# Side-chain swaps in a minibinder against histidinol-phosphatase

Target, histidinol-phosphatase: MRLALFDLDNTLLGGDSDHAWGDYLCERGFLDPIAYKTRNDEFYQDYLAGKLDNAAYLNFCLEILGRTEMAVLDAWHSDYMRDCIEPIVLPQALELLKKHRDAGDKLVIITATNRFVTAPIAARLGVETLIATECEMVDGRYSGRSTDIPCFREGKVTRLNRWLEETGYSLDDSYFYSDSMNDLPLLEQVANPVAVDPDPNLRAEAEKRGWPVISLRG

Starting minibinder, 88 residues: GEEEIRKSLAEIFNSPLLSEEEREVFKSALKKYFIGAEEETDEARASFVYYIIEELPELSPELREMLIEYARRFPSPEKREDVIRRLR

Predicted complex (target, then binder):
């Protein structure tokens, strides 16, 4: 069975689901927008000074999950899906997914955004397999920390390779769709890399390498 | 080196001359291309600048000049020239 791999944010969606989740929480008053923005700016300042603790930053992003009851998180996510995600689901992305599904391909979303945010989105898109940045669970609740290797850049390749070993799938004749130069390590691994609404650097790289460049936005 | 290139970014981030829209796009670019990355390549640096150009309807003269100064520090002469050309 041939693999069809998809990045999520700015590829199948007309925006960034992680950013939209943060905005949703601030707009609904579940996060203090001033305190949240101030703390974010401190992490960016740490990065610029060469001293960012990547784990601490990821844990800052996940903190709200650790202090909120699961039923409340589920209700928030349901509201977020309706108000923030549904408007940015791309009709042409649904057509592309259907094309691969009808061809008998195994559909996989592989994303840097965490599983709490993205699992219901993958379900909405009809994609059963999701490889995402993982959120630590302790006694049936989120701890507020990430776990495992973040599904970002080279980490996407590492996480995908583990999944291939566990499942027995191969990258033979495989497709990968992405908008970002961040995904070059994985684009280089598949048989049919496709640049989707790419940033200028990925567009130039795709043209140089003879990779297809497509749009799902219109 | 890398420390000088990051110092150039810090000068932009901390500049009082950025509009709120420019500041938010700059932060988004930092998150997209640099936060969590194992290394900061010239490809990532070029993509960072191109993202800012694409996301803003117009670059202020102040941001444009600061991005040119950032790009002048790129190790790759080819990326340096490409990025500066896009900014001019």
């Amino acid at each position: 069975m041939r693999l069809a791999l998809f990045d999520l944010d700015n590829t199948l969606l007309g925006g960034d689901s992680d950013h939209a989740w943060g905005d949703y929480l601030c707009e609904r008053g579940f996060l203090d927008p001033i305190a949240y923005k101030t703390r974010n700016d401190e992490f960016y300042q740490d990065y610029l000074a060469g001293k960012l603790d990547n784990a601490a930053y990821l844990n800052f992003c996940l903190e709200i999950l650790g202090r909120t009851e699961m039923a409340v998180l589920d209700a928030w996510h349901s509201d977020y899906m309706r108000d923030c995600i549904e408007p940015i689901v791309l009709p042409q992305a649904l057509e592309l997914l259907k094309k691969h599904r009808d061809a008998g391909d195994k559909l996989v979303i592989i994303t840097a955004t965490n599983r709490f945010v993205t699992a219901p989105i993958a379900a909405r898109l009809g994609v059963e397999t999701l490889i995402a940045t993982e959120c630590e669970m302790v006694d049936g609740r989120y701890s507020g920390r990430s776990t495992d290797i973040p599904c970002f850049r080279e980490g996407k390749v590492t996480r995908l390779n583990r999944w291939l070993e566990e499942t027995g799938y191969s990258l033979d004749d495989s497709y990968f769709y992405s908008d970002s130069m961040n995904d070059l390590p994985l684009l280089e691994q598949v048989a049919n890399p496709v640049a989707v609404d790419p940033d200028p650097n990925l567009r130039a790289e795709a043209e140089k390498r003879g990779w297809p460049v497509i749009s799902l936005r219109g | 080196g890398e420390e000088e290139i990051r110092k150039s970014l810090a000068e932009i981030f901390n500049s009082p001359l950025l509009s709120e829209e420019e500041r938010e796009v700059f932060k988004s670019a930092l998150k997209k291309y640099f936060i969590g990355a194992e290394e900061e390549t010239d490809e990532a640096r070029a993509s960072f600048v191109y993202y800012i150009i694409e996301e803003l309807p117009e670059l202020s003269p102040e941001l444009r000049e600061m991005l040119i100064e950032y790009a002048r520090r790129f190790p790759s002469p080819e990326k340096r020239e490409d990025v500066i050309r896009r900014l001019r």

The site has a largely hydrophobic side and a more polar one. On the first, target Tyr44, Tyr47, Leu48, Leu52 and Tyr57 meet the binder's first two helices and the loop that follows them. On the second, target Arg153, Asp179, Asn182 and Asn201 lie against binder helices 2 and 3. All structures and outcomes described here come from computational prediction and assessment of the interface, not from measurement.

Each mutant is made from, and compared with, the baseline, meaning the best design up to that point. Swapped residues always belong to the binder.

## Swaps to Lys24 and Val35

With lysine in place of Glu24 and valine in place of Ile35, predicted binding is reduced. Glu24, on helix 2, forms a salt bridge with target Lys37 that lysine cannot keep. In the loop, Val35 touches the same hydrophobic residues as isoleucine but offers less surface. Either change could be responsible.

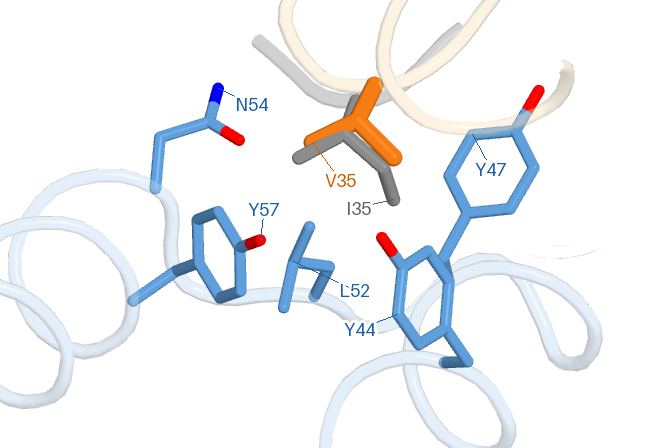
Valine in place of Ile35 near target Tyr44, Tyr47 and Tyr57, with the old side chain gray, the new one orange and target residues blue. These views use one predicted model apiece and draw its polar contacts as dashes; only those that persist from model to model count as bonds in the text.

## Swaps to Tyr13, Phe35, Asp44 and Tyr45

This mutant has tyrosine in place of Phe13, phenylalanine in place of Ile35, aspartate in place of Ala44 and tyrosine in place of Arg45. The predicted effect is positive, and it becomes the baseline.

On helix 1, Tyr13 still rests against target Tyr44, Gln45 and Leu48 and adds a hydrogen bond to Asp41. Phe35 puts a ring among target Tyr44, Tyr47, Leu52 and Tyr57, perhaps filling that space more fully. On helix 3, Asp44 gains a salt bridge with target Arg153, while Tyr45 makes no lasting contact. The gain cannot be assigned to any one swap.

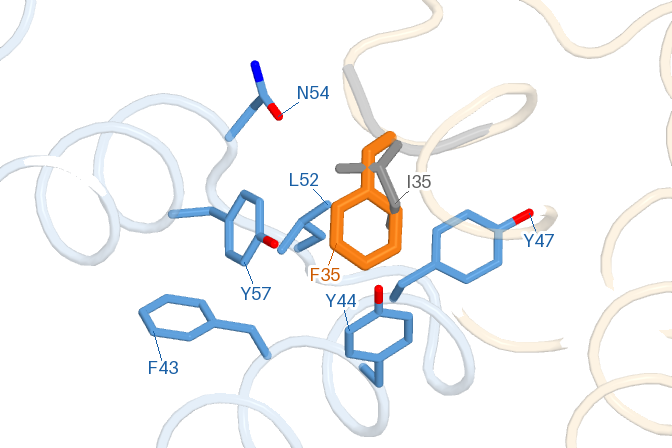
Phenylalanine in place of Ile35, among target Tyr44, Tyr47, Leu52 and Tyr57.

## Swaps to Ala6 and Met31

Alanine in place of Arg6, together with methionine in place of Lys31, is strongly disfavored by the calculation. In the baseline, Arg6 on helix 1 hydrogen-bonds to the backbone of target Tyr47 and lies along Leu48 and Gly50, while binder Lys31 rests on target Tyr57. Alanine lacks arginine's reach, but the mutant cannot be placed reliably on the target, so its contacts are unknown.

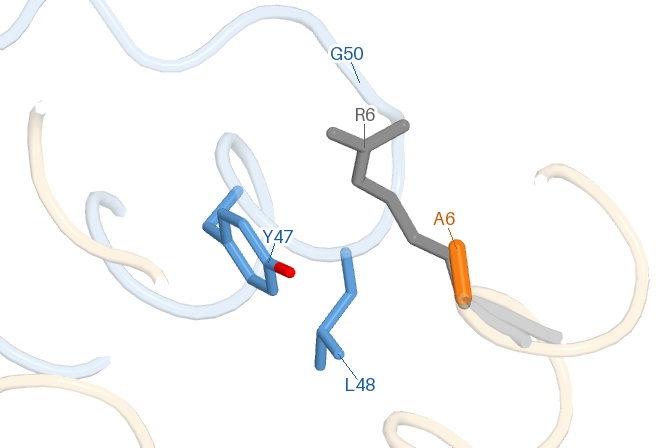
Alanine in place of Arg6, overlaid on the baseline pose beside target Tyr47, Leu48 and Gly50.

## Swaps to Phe9, Arg28 and Val54

With phenylalanine in place of Leu9, arginine in place of Ser28 and valine in place of Glu54, the predicted effect is negative. Phe9 makes fuller contact with target Tyr47 and Leu48, and Arg28 hydrogen-bonds to target His19. Val54 loses a marginal contact with target Pro200, and binder Glu40 no longer leans on target Tyr47. These mixed changes do not clearly explain the result.

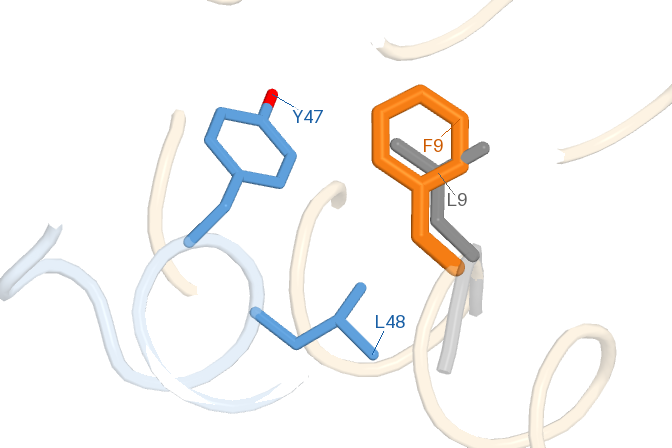
Phenylalanine in place of Leu9, next to target Tyr47 and Leu48.

## Swaps to Tyr24 and Arg32

When helix 2 carries tyrosine in place of Glu24 and arginine in place of Lys32, predicted binding is improved. Glu24 has no stable partner in this baseline, whereas Tyr24 lies against target His19 and hydrogen-bonds to it. Arg32 keeps a backbone hydrogen bond with target Asn182 and adds a salt bridge to Asp179, a pairing that suits its broad guanidinium group. Either may contribute, and both are carried forward.

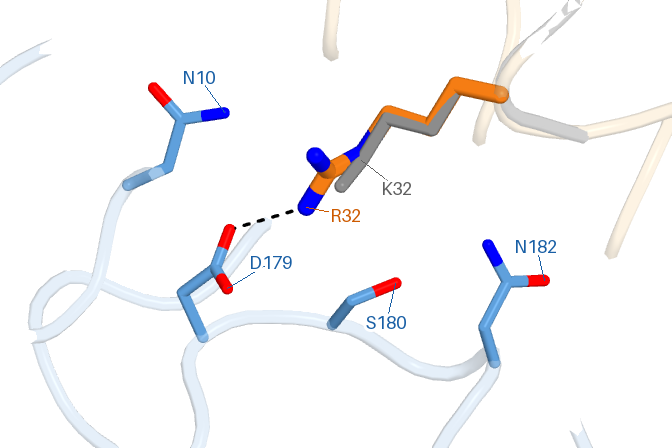
Arginine in place of Lys32, near target Asp179, Ser180 and Asn182.

## Swaps to Ile30, Arg31, Gln43 and Leu75

Here the binder has isoleucine in place of Leu30, arginine in place of Lys31, glutamine in place of Glu43 and leucine in place of Pro75. Predicted binding is reduced. Arg31 keeps the positive charge yet loses the salt bridge to target Asp18, and Gln43 gives up contact with target Met181. These losses are plausible causes, since Ile30 retains its neighbors and position 75 stays off the interface.

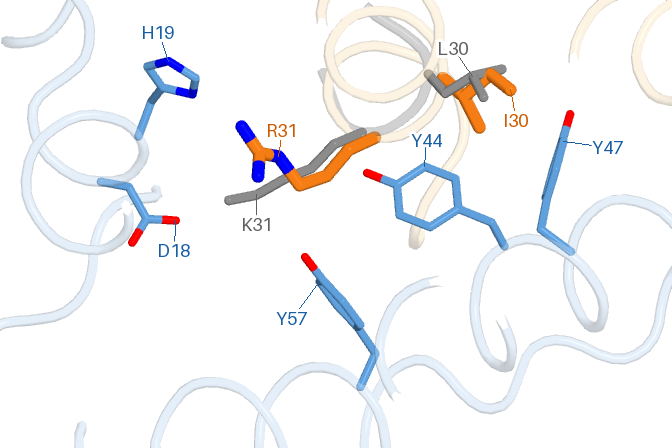
Arginine in place of Lys31 and isoleucine in place of Leu30, with target Asp18, Tyr44, Tyr47 and Tyr57.

## Swaps to Lys32, Ile35, Asn50 and Lys86

The combination of lysine in place of Arg32, isoleucine in place of Phe35, asparagine in place of Tyr50 and lysine in place of Arg86 has a strongly negative predicted effect. The salt bridge to target Asp179 disappears, and the loop loses its ring at position 35. Asn50 hydrogen-bonds to target Asn201, but neither it nor Lys86 maintains contact with target Pro200. The cost may be spread across the site.

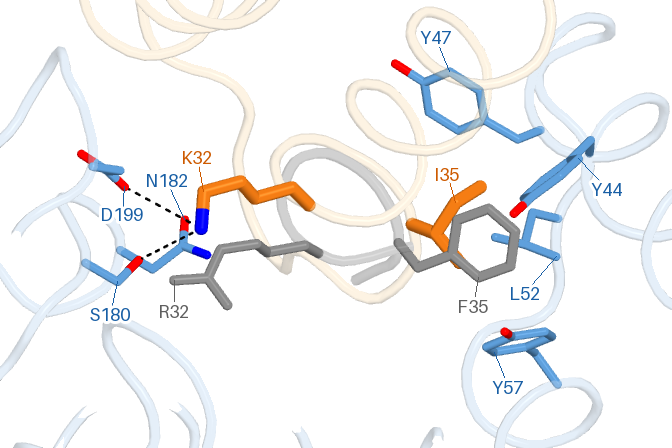
Isoleucine in place of Phe35 and lysine in place of Arg32, with target Tyr44, Tyr47, Tyr57 and Asn182.

## Swaps to Leu5, Leu13, Leu45 and Asn50

With leucine in place of each of Ile5, Tyr13 and Tyr45, and asparagine in place of Tyr50, predicted binding is greatly reduced. Leu13 reaches only target Leu48, giving up Asp41, Tyr44 and Gln45. Asn50 leaves target Pro200 and only grazes Asn201, and binder Tyr24 parts from target His19. Binder positions 5 and 45 lack steady contacts, so the lost rings at 13 and 50 seem the likelier causes.

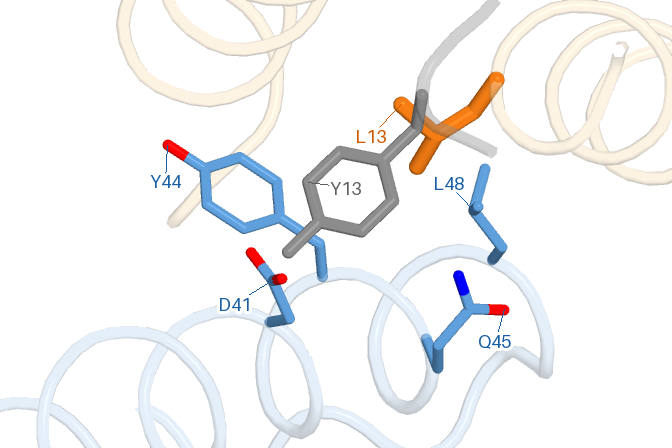
Leucine in place of Tyr13, facing target Asp41, Tyr44, Gln45 and Leu48.

## Swaps to Ile46 and Lys55

Isoleucine in place of Ala46 and lysine in place of Glu55 leave predicted binding essentially unchanged, and the baseline stands. Both helix 3 residues only brush the target, at Asn201 and Asn10 respectively. Binder Arg32 gains a hydrogen bond to target Ser180, possibly offset as binder Lys79 and Arg86 lose touch with target Asn201 and Pro200.

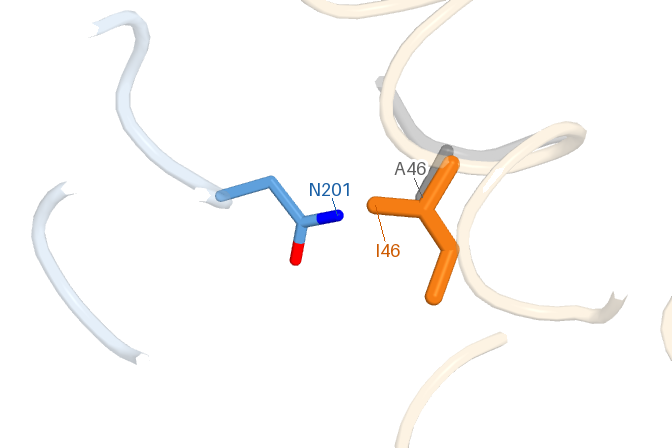
Isoleucine in place of Ala46, beside target Asn201.

## Swaps to Trp6, Phe13, Ala24 and Leu35

A mutant with tryptophan in place of Arg6, phenylalanine in place of Tyr13, alanine in place of Tyr24 and leucine in place of Phe35 is heavily disfavored. The swaps remove groups that hydrogen-bond to target Tyr47, Asp41 and His19, along with the ring at position 35. No dependable model of the complex emerges, and their shares cannot be separated.

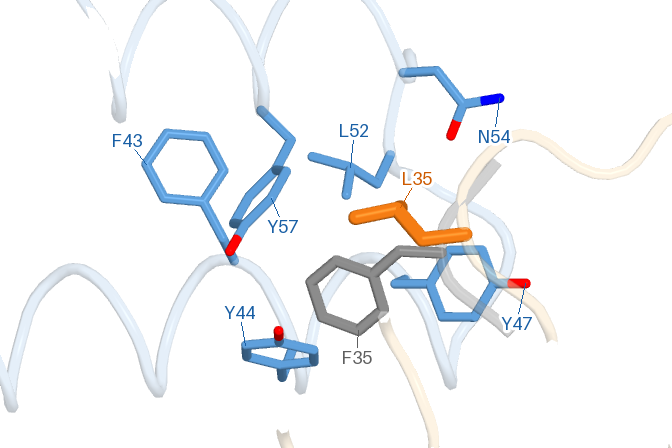
Leucine in place of Phe35, with target Tyr44, Tyr47, Leu52 and Tyr57.

## Swaps to Leu34, Ser35 and Ala47

For leucine in place of Phe34, serine in place of Phe35 and alanine in place of Ser47, the predicted effect is strongly negative. Both baseline phenylalanines press against target Tyr47, and Ser47 on helix 3 hydrogen-bonds to target Asn201. A small, polar serine probably covers the target's tyrosine cluster poorly, although the mutant's position is too uncertain to confirm this.

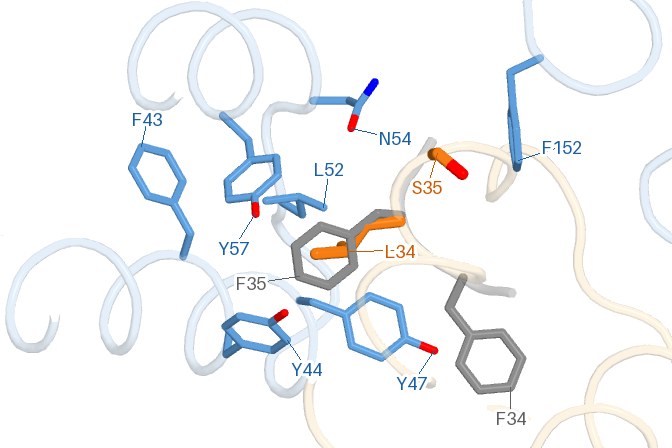
Serine in place of Phe35 and leucine in place of Phe34, overlaid on the baseline pose near target Tyr44, Tyr47 and Tyr57.

## Swaps to Arg7, Lys55 and Phe70

Arginine in place of Lys7, lysine in place of Glu55 and phenylalanine in place of Tyr70 are together favored by the calculation, and all enter the baseline. Only Lys55 engages the target, hydrogen-bonding to Asn10 while sitting near the like-charged Arg217. Binder Arg6 and Arg32 gain hydrogen bonds to target Tyr47 and Ser180, respectively. Because Lys55 gives no net gain alongside Ile46, the benefit may be indirect or depend on context.

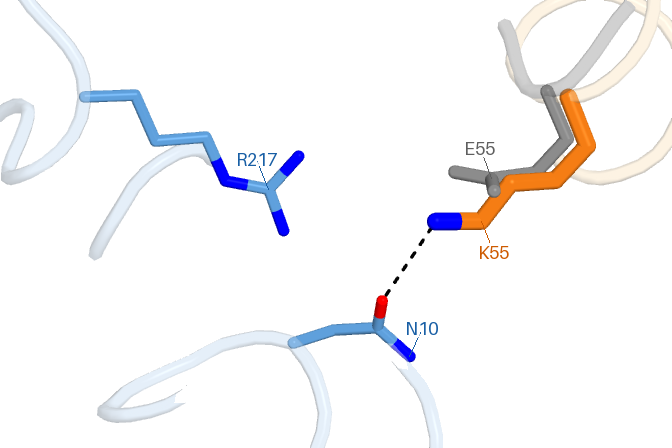
Lysine in place of Glu55, near target Asn10 and Arg217.

## Swaps to Glu35, Gly47 and Leu86

With glutamate in place of Phe35, glycine in place of Ser47 and leucine in place of Arg86, predicted binding is sharply reduced. The bound arrangement is unresolved, so any explanation is tentative. Glutamate would bring a charge into the hydrophobic cluster, glycine removes the hydroxyl facing target Asn201, and leucine may fall short of target Pro200, which Arg86 reaches from helix 5.

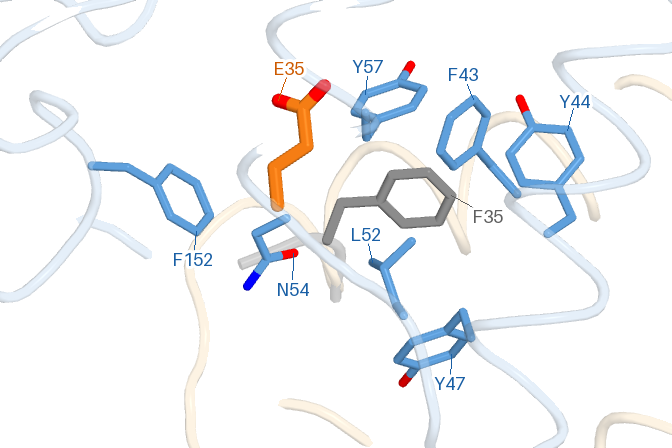
Glutamate in place of Phe35, with target Tyr44, Tyr47, Leu52 and Tyr57.

## Swaps to Tyr35, Arg40, Gly47 and Leu51

This mutant carries tyrosine in place of Phe35, arginine in place of Glu40, glycine in place of Ser47 and leucine in place of Tyr51. The calculation strongly disfavors it and finds no trustworthy placement. Arg40 reverses the charge of a loop residue that hydrogen-bonds to target Tyr47, and Gly47 may loosen helix 3. Binder Tyr51 has no persistent contact to lose. The added hydroxyl at position 35 cannot be judged separately.

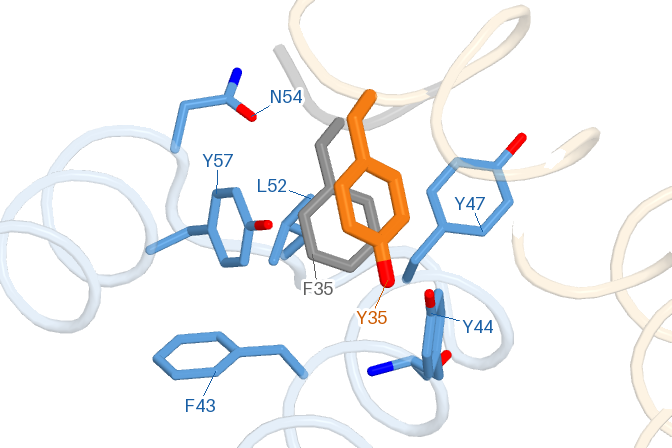
Tyrosine in place of Phe35, with target Phe43, Tyr44, Tyr47 and Tyr57.

## Swaps to Leu6, Ile35, Gln43 and Asn50

Leucine in place of Arg6, isoleucine in place of Phe35, glutamine in place of Glu43 and asparagine in place of Tyr50 have a large negative predicted effect. Leu6 still touches target Tyr47 but no longer hydrogen-bonds to it, and Gln43 loses its hydrogen bonding to target Asn201. Ile35 and Asn50 keep their neighbors, and Asn50 even bonds to Asn201, but both may cover less surface than the rings they replace.

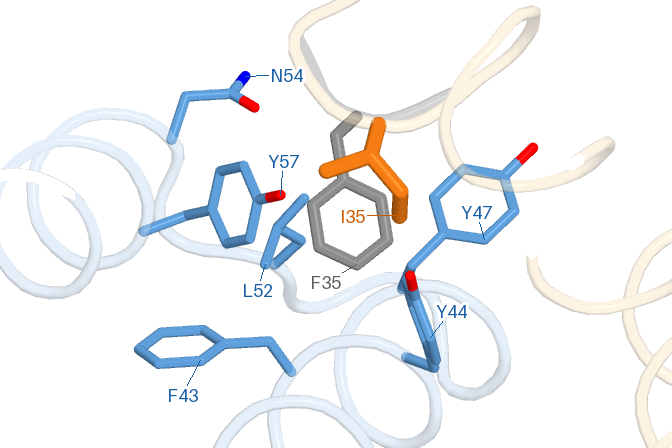
Isoleucine in place of Phe35, among target Tyr44, Tyr47, Leu52 and Tyr57.

## Swaps to His28, Tyr36 and Lys47

With histidine in place of Ser28, tyrosine in place of Gly36 and lysine in place of Ser47, predicted binding is much reduced. His28 stays peripheral, and Tyr36 gains contact with target Tyr57 and Phe152. Lys47 lies against target Met181 and Asn201 but loses serine's hydrogen bond, and binder Glu43 loses its backbone bond to Asn201. Those losses, or strain in a loop deprived of glycine, may outweigh the added packing.

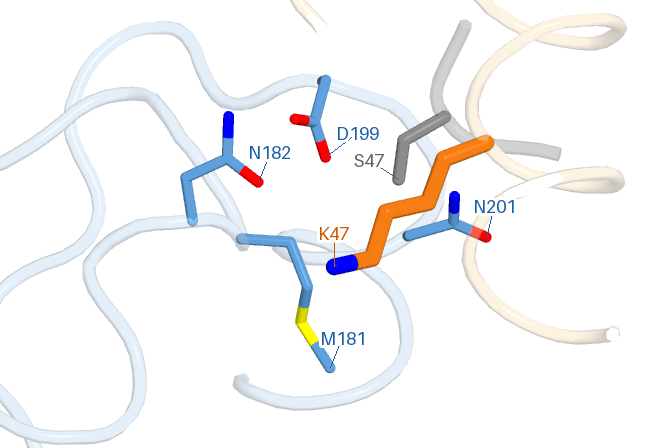
Lysine in place of Ser47, near target Met181 and Asn201.

## The final design

The best design overall carries Arg7, Tyr13, Tyr24, Arg32, Phe35, Asp44, Tyr45, Lys55 and Phe70. Its predicted binding is greatly improved over the start, and its interface is modelled with confidence.

Final sequence: GEEEIRRSLAEIYNSPLLSEEERYVFKSALKRYFFGAEEETDEDYASFVYYIIEKLPELSPELREMLIEFARRFPSPEKREDVIRRLR

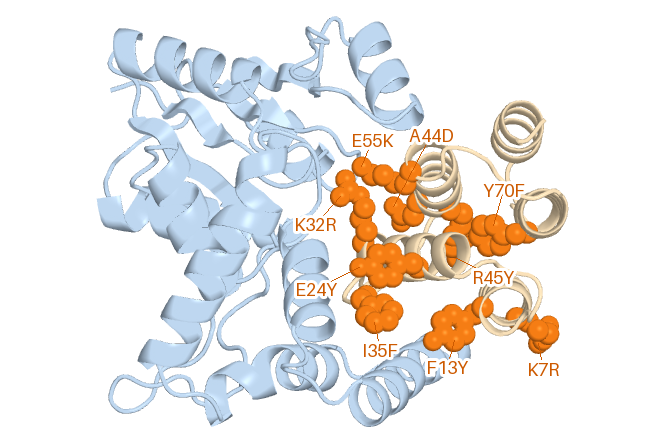
The final complex, with the target pale blue, the binder pale orange and side chains that differ from the start as orange spheres.

## What this target wants from a binder

On the hydrophobic side, the predictions favor aromatic packing edged with hydrogen bonds. Binder Phe35 sits among target Tyr44, Tyr47, Leu52 and Tyr57, supported by binder Leu30 and Phe34. Tyrosine at position 13 both packs and bonds to target Asp41, and arginine at 6 reaches the backbone of target Tyr47.

Elsewhere they favor matched polar partners: lysine at 31 for target Asp18, arginine at 32 for Asp179, aspartate at 44 for Arg153, and glutamate at 43 with serine at 47 for Asn201. Tyrosine at 50 covers target Pro200, and tyrosine at 24 bonds to target His19 or, in the final model, Asp23.

The calculation disfavors mutants that replace Phe35, Arg6 or Ser47, or shrink Tyr13 or Tyr50, and extra packing does not reliably make up for lost polar contacts. Because every mutant combines swaps, these preferences are inferred from patterns and are not isolated effects.